Researcher: The target is cytochrome c553 from Pseudomonadota.

Target sequence: MRVLAAAVLSLLLASAAAQAQDQAMAERLKPCAACHGEGGHSRDEVYYPSIAGKPQGYLQQQLRNFREGRRHNTVMAELLAPLSDDYLRAIAAYYAQQPPTLAAREPVADAALLARGAKLVREGDAARQLPACSRCHGGQLAGVQPAIPSLAGLGRDYLSAQLGAWRSGVRQALAPDCMAQIARKLDEAEINALSAYIAALPVNAQTRPAEHPDGKLPLDCGSVP

Starting nanobody: QVKLQESGGGLVQPGESLTLSCAVSVRITRHDTVGWYRQAPGKQREMVASILPNDYERYLDSVKGRFTVSRDNTKNTVKLQMNSLKPEDTAIYYCNAIIQLPGGNEQYWGQGTQVTVSS

Predicted structure:
């Protein structure tokens, strides 16, 4: 009884300390929440993406990309400039542990546009050596651990802007930059179709990144360990 | 084209106060970041105070408690109240606006206004 009671008390004390540490981190991250929302749940997906529940490796690499200038955003770069790699890792870990931002499935574009987007996601285009998006991002586009982001439920205009930024070279990632290779093969109509389809995909409370890829990835990606 | 125009700079004694004002040529929204930077001779430009989206305020550590940034979105103005001025606050002060767009953002600078605190 005494050994069992001490073990239970120790577990209760550890749980309370973990909760206090999470609350302290949430307080320190209020500048991030000003745009990305509490816990990384954006209130305005047109302007600011939700970052809750994305793979930690992806989040950590994006923070470094902003700080180091591979990915451009003046506010992000300024906020991150004084932060150490260890602190960026802590930020990424915090947001990766958050539940995903929920999104209901809702068709907001015509059926032909959505069908074109769906076909690109599931099949790609072998003639152009364009792999299916789902080969890297998972079958539900919910991401793949440790570093491949979820796409489902992100804002349509945000998705179009990011694909356009990679296509133009304004957004870069560690070499070989596989999303730059993908984006350069897409035209504007295809970016529109992909963005419309992906933005309409649902995210529910059980949606999580896959723990590993389903087979070998179709491209060599410097951002994927 | 977005234009920013500062006013309110000048020469003051240590311990005195100044209010800088910046007129912004377009409507400032809750999605935009506005603020003040300064550059002393021979130094790099540094953030002094900024207002992030949803009115989150940031300050340079050495000015916390002395400076207050504010914005009036109905008048499209950004202000910096500078109290208890010190000689090390001597610099050209620049208004800054970062206009948020769905596809990214665009940064704009004012011409700068000189603030000189006697040593």
């Amino acid at each position: 009884m005494r050994v069992l009671a001490a073990a239970v008390l120790s577990l209760l004390l550890a749980s309370a300390a973990a909760q206090a540490q999470d609350q302290a981190m949430a307080e320190r991250l209020k500048p991030c929440a000003a745009c990305h929302g509490e816990g990384g749940h954006s209130r305005d997906e047109v302007y600011y993406p939700s970052i809750a529940g994305k793979p930690q490796g992806y989040l950590q690499q994006q923070l470094r990309n902003f700080r180091e200038g591979r990915r451009h955003n003046t506010v992000m770069a300024e906020l991150l400039a004084p932060l150490s790699d260890d602190y960026l890792r802590a930020i990424a870990a915090y947001y990766a542990q958050q539940p995903p931002t929920l999104a209901a499935r809702e068709p907001v574009a015509d059926a032909a546009l959505l069908a074109r987007g769906a076909k690109l996601v599931r099949e790609g285009d072998a003639a152009r050596q364009l792999p299916a998006c789902s080969r890297c991002h998972g079958g539900q586009l919910a991401g793949v651990q440790p570093a491949i982001p979820s796409l489902a439920g992100l804002g349509r205009d945000y998705l179009s802007a990011q694909l356009g930024a990679w296509r133009s070279g304004v957004r870069q990632a560690l070499a070989p930059d596989c999303m730059a290779q993908i984006a350069r093969k897409l035209d504007e109509a295809e970016i529109n179709a992909l963005s419309a389809y992906i933005a309409a995909l649902p995210v529910n409370a059980q949606t999580r990144p896959a723990e590993h890829p389903d087979g070998k990835l179709p491209l060599d990606c410097g951002s994927v360990p | 084209q977005v234009k920013l125009q500062e006013s309110g700079g000048g020469l003051v004694q240590p311990g005195e106060s100044l209010t800088l004002s910046c007129a912004v040529s377009v409507r400032i929204t809750r999605h935009d970041t506005v603020g003040w930077y300064r550059q002393a001779p021979g130094k790099q430009r540094e953030m002094v105070a900024s207002i992030l989206p949803n009115d989150y305020e940031r300050y340079l550590d050495s000015v916390k408690g002395r400076f207050t940034v504010s914005r009036d979105n109905t008048k499209n103005t950004v202000k910096l109240q500078m109290n208890s001025l010190k000689p090390e606050d001597t610099a050209i002060y620049y208004c800054n606006a970062i206009i948020q767009l769905p596809g990214g953002n665009e940064q704009y600078w004012g011409q700068g206004t000189q603030v000189t605190v006697s040593s």

Modeller: All structures and binding effects here are computed predictions, not measurements.

Researcher: Gain, loss or no change from P102K in the binder's CDR3?

Modeller: A predicted loss. Proline rests against the target's V46, Y47 and D157. Lysine keeps V46 and forms a salt bridge with D157 but gives up Y47, while binder P53 gains target Y48. The charge pair may not repay the lost ring contact and rigidity here. The starting design remains the reference, the best so far, on which each variant is built.

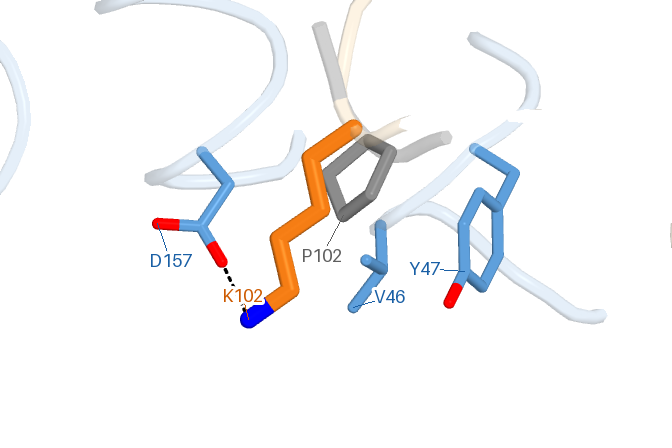
P102K beside target V46, Y47 and D157, with the old side chain gray, the new one orange and target residues blue. Here and below, any dashes link polar atoms that lie close in one sampled model; the text goes by what most predictions agree on, which may be fewer bonds.

Researcher: What is the expected effect of N54F+Q107R?

Modeller: It is expected to enhance binding. In CDR2, position 54 trades a hydrogen bond to the target's A34 backbone for packing against R43 and Y48. In CDR3, glutamine only grazes target T74, whereas arginine lies against it and pairs with E78. Binder R58 loses its own salt bridge to that glutamate, among other shifts. Either replacement could be responsible, and both enter the reference.

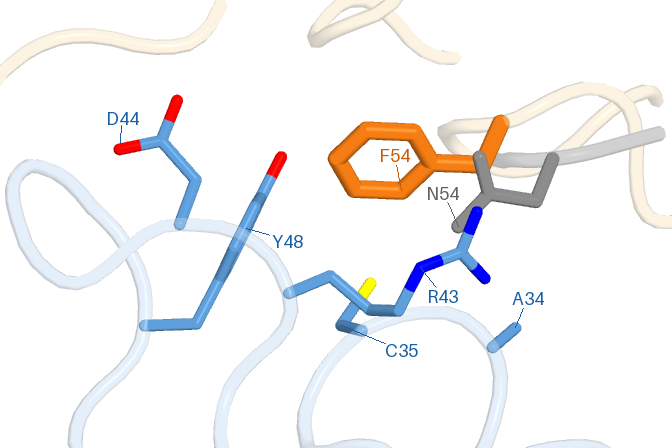
N54F with target A34, C35, R43, D44 and Y48.

Researcher: How would T33L change the interaction?

Modeller: It would weaken it, by prediction. This CDR1 threonine only brushes target V75, while leucine lies against E78. Binder R58 regains its salt bridge, but binder H31 loses its hydrogen bond and packing with target D44. The extra bulk may shift the binder's seating, so T33 stays.

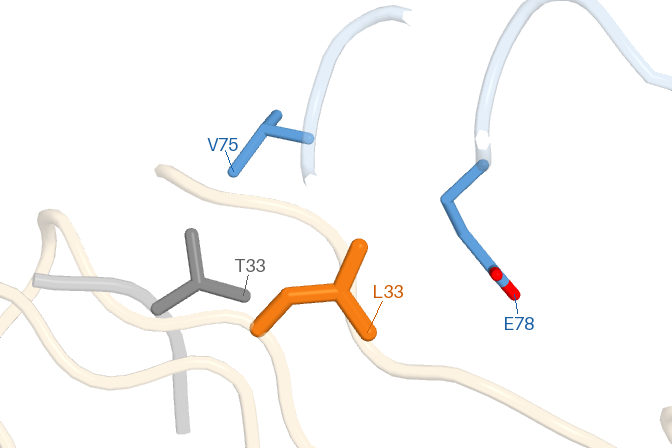
T33L with target V75 and E78.

Researcher: Gain, loss or no change from Y56G?

Modeller: A large predicted loss. The CDR2 tyrosine covers the target's helical residues K30, P31 and A34. With glycine, the binder cannot be placed reliably, plausibly because that packing surface is gone. The reference keeps Y56.

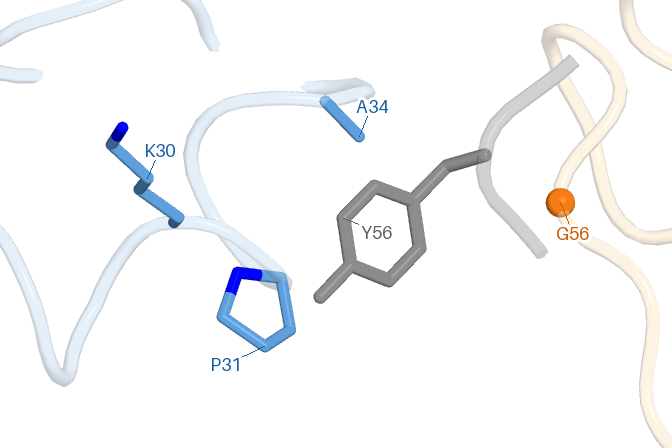
Y56G with target K30, P31 and A34.

Researcher: What should I expect from F54Y+Y56W?

Modeller: Much weaker predicted binding, so neither is kept. In the reference, these binder rings meet target R43 and Y48, and K30, P31 and A34, respectively. The variant has no dependable modelled arrangement. Staying aromatic is apparently not enough, though I cannot separate the added hydroxyl from the larger ring.

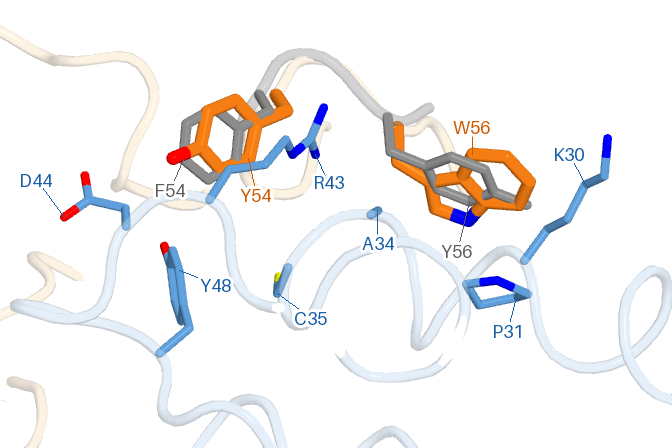
F54Y+Y56W with target residues including K30, P31, A34, R43 and Y48.

Researcher: How would G104M alter the interaction?

Modeller: It likely wouldn't, according to the prediction. The CDR3 glycine just skims target N73, and methionine finds no lasting contact. The reference is unchanged.

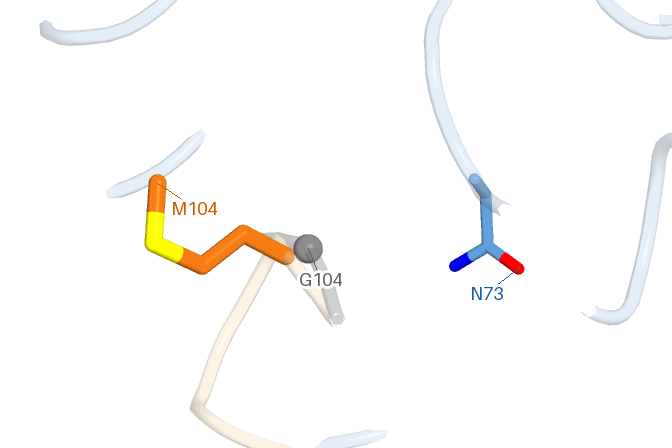
G104M near target N73.

Researcher: And G104L: gain, loss or no change?

Modeller: Essentially no computed change. Leucine, like glycine, only brushes target N73, suggesting that a hydrophobic side chain has little to engage here. G104 stays.

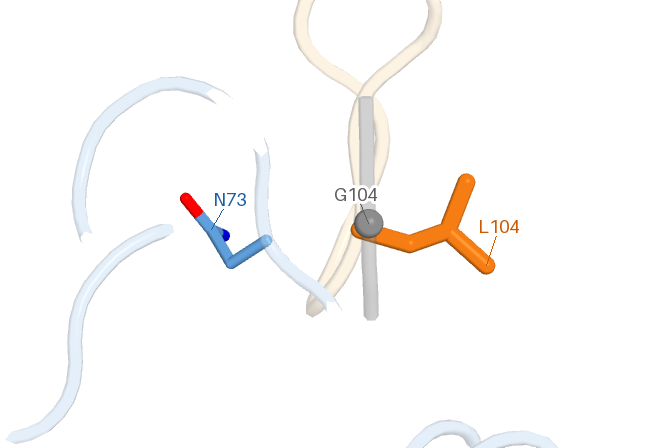
G104L near target N73.

Researcher: What is the expected effect of N105V?

Modeller: It is expected to diminish binding sharply. This CDR3 asparagine hydrogen-bonds to target N73 and T74, including the T74 backbone. Valine still touches both, but its side chain cannot make those bonds, which probably explains the drop. Binder F54 and I98 also lose target R43 and T74, respectively. N105 stays.

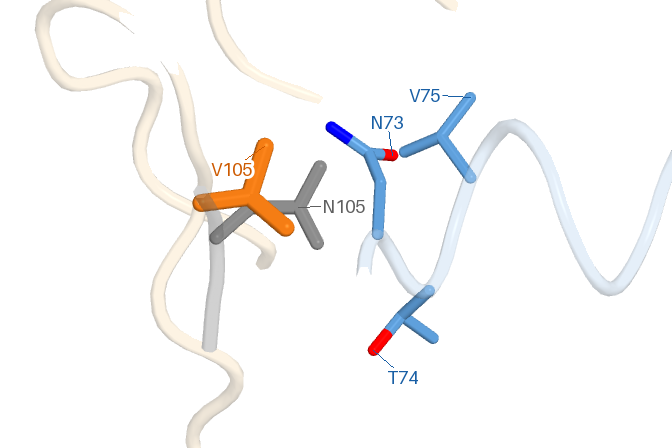
N105V with target N73, T74 and V75.

Researcher: How would Y56L change the interaction?

Modeller: It would greatly weaken the modelled binding, so it is dropped. No trustworthy placement emerges. Leucine is hydrophobic, but its branched shape may be a poor substitute for a flat ring across target K30, P31 and A34.

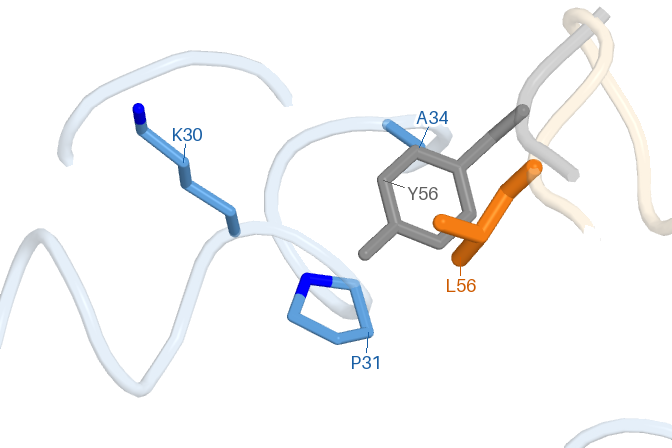
Y56L with target K30, P31 and A34.

Researcher: Gain, loss or no change from L52M+P102K?

Modeller: A predicted gain, and the pair joins the reference. In CDR2, leucine hardly reaches target P31 and V75, while the flexible methionine settles against L79. Binder P102, which by now contacts only target Y47, gives way to a lysine that meets V46 and forms a salt bridge with D157. P102K alone is unfavorable in the starting design, so the difference could come from M52, the intervening replacements or their combination.

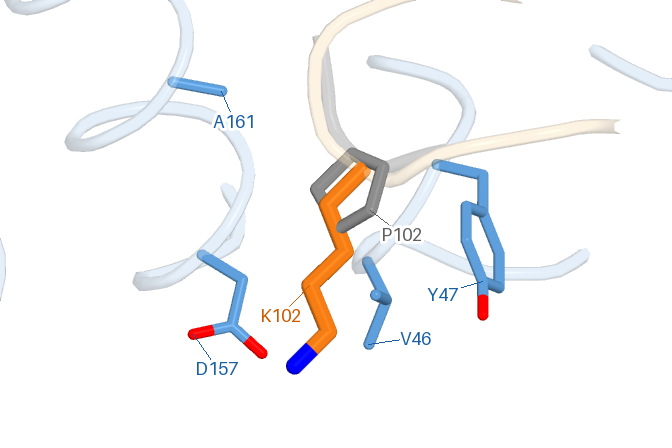
P102K with target V46, Y47, D157 and A161.

Researcher: What is F54Y+R107F expected to do?

Modeller: It is expected to diminish binding greatly, and the reference stands. The modelled complex is too uncertain to show new contacts. Phenylalanine cannot reproduce arginine's salt bridge to target E78, and a hydroxyl may fit poorly near target R43 and Y48. Both variants containing F54Y fare badly, but neither isolates it.

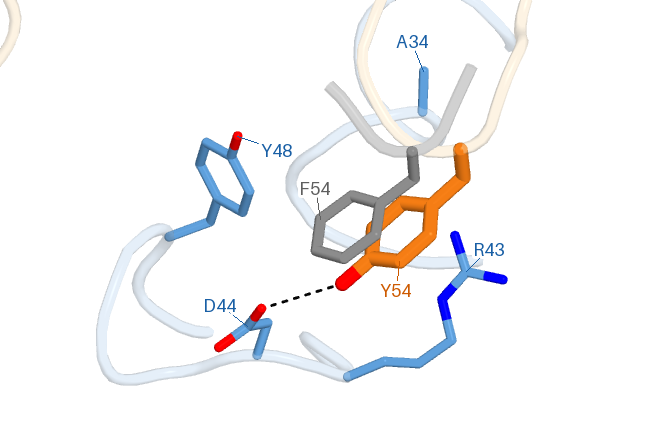
F54Y with target A34, R43, D44 and Y48.

Researcher: How would G103A+R107K affect the interaction?

Modeller: It would weaken it, as modelled, so neither CDR3 replacement is kept. Position 103 grazes target A161 either way, and lysine preserves arginine's contact with target T74 and salt bridge to E78. The contacts do not explain this loss.

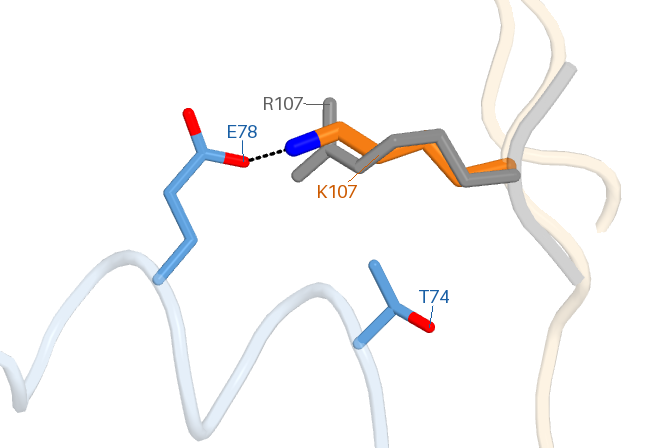
R107K with target T74 and E78.

Researcher: Gain, loss or no change from N105D?

Modeller: A computed gain. Aspartate keeps the hydrogen bonds to target N73 and T74, adds one to the V75 backbone and fits more closely against N73. A carboxylate is a strong acceptor, which probably suits the backbone amides where this helix begins. D105 enters the reference.

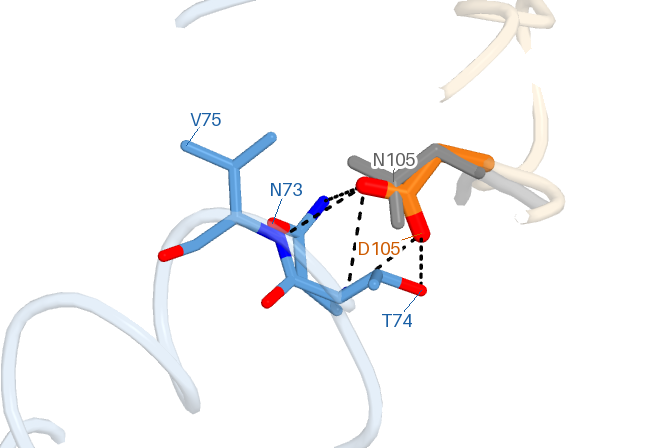
N105D with target N73, T74 and V75.

Researcher: What is the expected effect of P53I?

Modeller: Binding is expected to fall steeply. The CDR2 proline sits against target C35, and with isoleucine the binder's position becomes uncertain. Proline may shape the loop that presents binder F54 and Y56, or isoleucine may be too bulky. P53 stays.

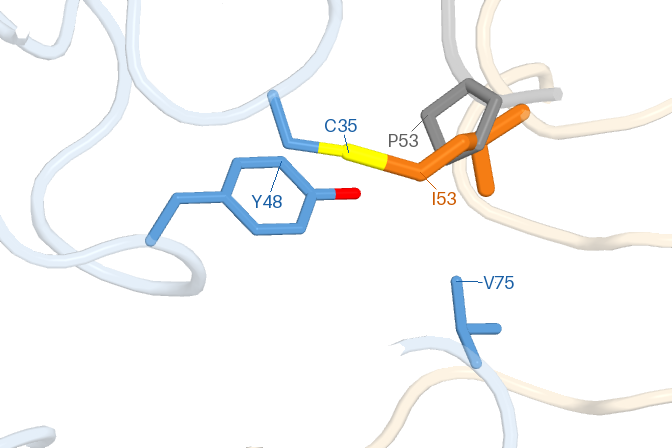
P53I with target C35, Y48 and V75.

Researcher: How would Y56H change the interaction?

Modeller: It would weaken it greatly, by prediction. Histidine retains target P31 and A34 but no longer reaches K30. Binder H31 also loses target D44, and binder F54 loses R43. The full tyrosine seems to help seat neighboring contacts too, and it remains.

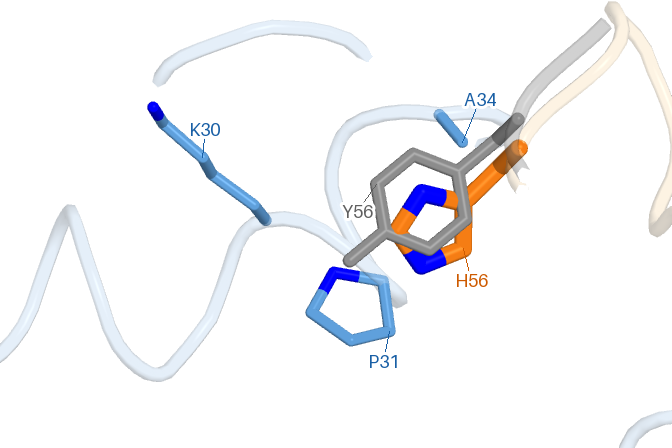
Y56H with target K30, P31 and A34.

Researcher: Gain, loss or no change from I98D+D105N?

Modeller: A large predicted loss, so neither is adopted. In CDR3, I98 lies against target T74 and V75, whereas aspartate keeps only V75. Restoring N105 forfeits the hydrogen bonds to target N73 and the V75 backbone. That undoes an earlier gain, and placing a charge beside the target's valine probably adds to the cost.

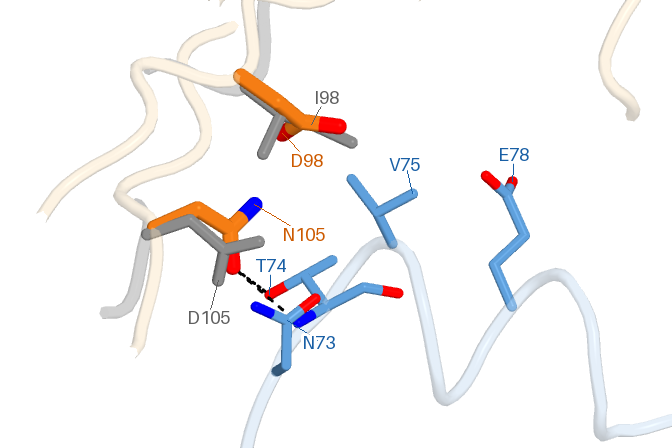
I98D+D105N with target N73, T74, V75 and E78.

Researcher: Which design is best overall?

Modeller: The one carrying L52M+N54F+P102K+N105D+Q107R. It is predicted to bind far better than the start, and its interface is modelled with confidence.

Final sequence: QVKLQESGGGLVQPGESLTLSCAVSVRITRHDTVGWYRQAPGKQREMVASIMPFDYERYLDSVKGRFTVSRDNTKNTVKLQMNSLKPEDTAIYYCNAIIQLKGGDERYWGQGTQVTVSS

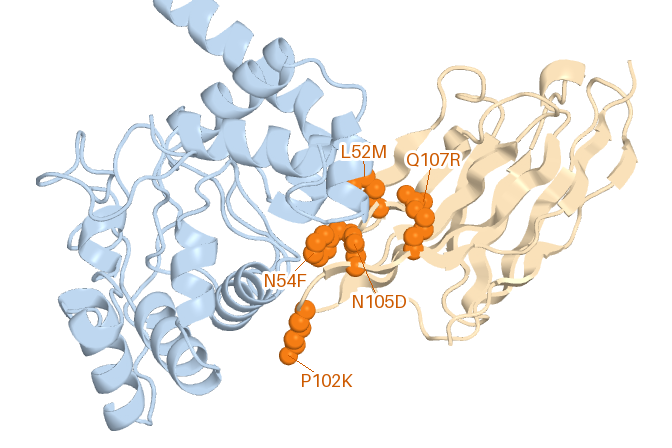
The final complex, with the target pale blue, the binder pale orange and side chains that differ from the start as orange spheres.

Researcher: What does this target want from a binder?

Modeller: The predictions favor closely fitted packing from CDR2: tyrosine at 56 across target K30, P31 and A34, and proline at 53 against C35. In CDR3, they favor a hydrogen-bond acceptor at 105 facing target N73 to V75, with aspartate ahead of asparagine. Single replacements support each of these choices.

With less certainty, since the evidence comes from pairs, they favor methionine at 52 against target L79, phenylalanine at 54 against R43 and Y48, isoleucine at 98 over T74 and V75, and arginine at 107 for E78. Lysine at 102 reaches target D157, but its value is unclear. Binder H31 and framework Y37, never varied, supply hydrogen bonds, H31 to target D44 and Y48, and Y37 to E78.

The predictions argue against glycine, leucine or histidine at 56, isoleucine at 53, valine at 105 and leucine at 33, while hydrophobic bulk at 104 adds nothing. Even conservative replacements around binder positions 54, 56 and 107 deserve caution.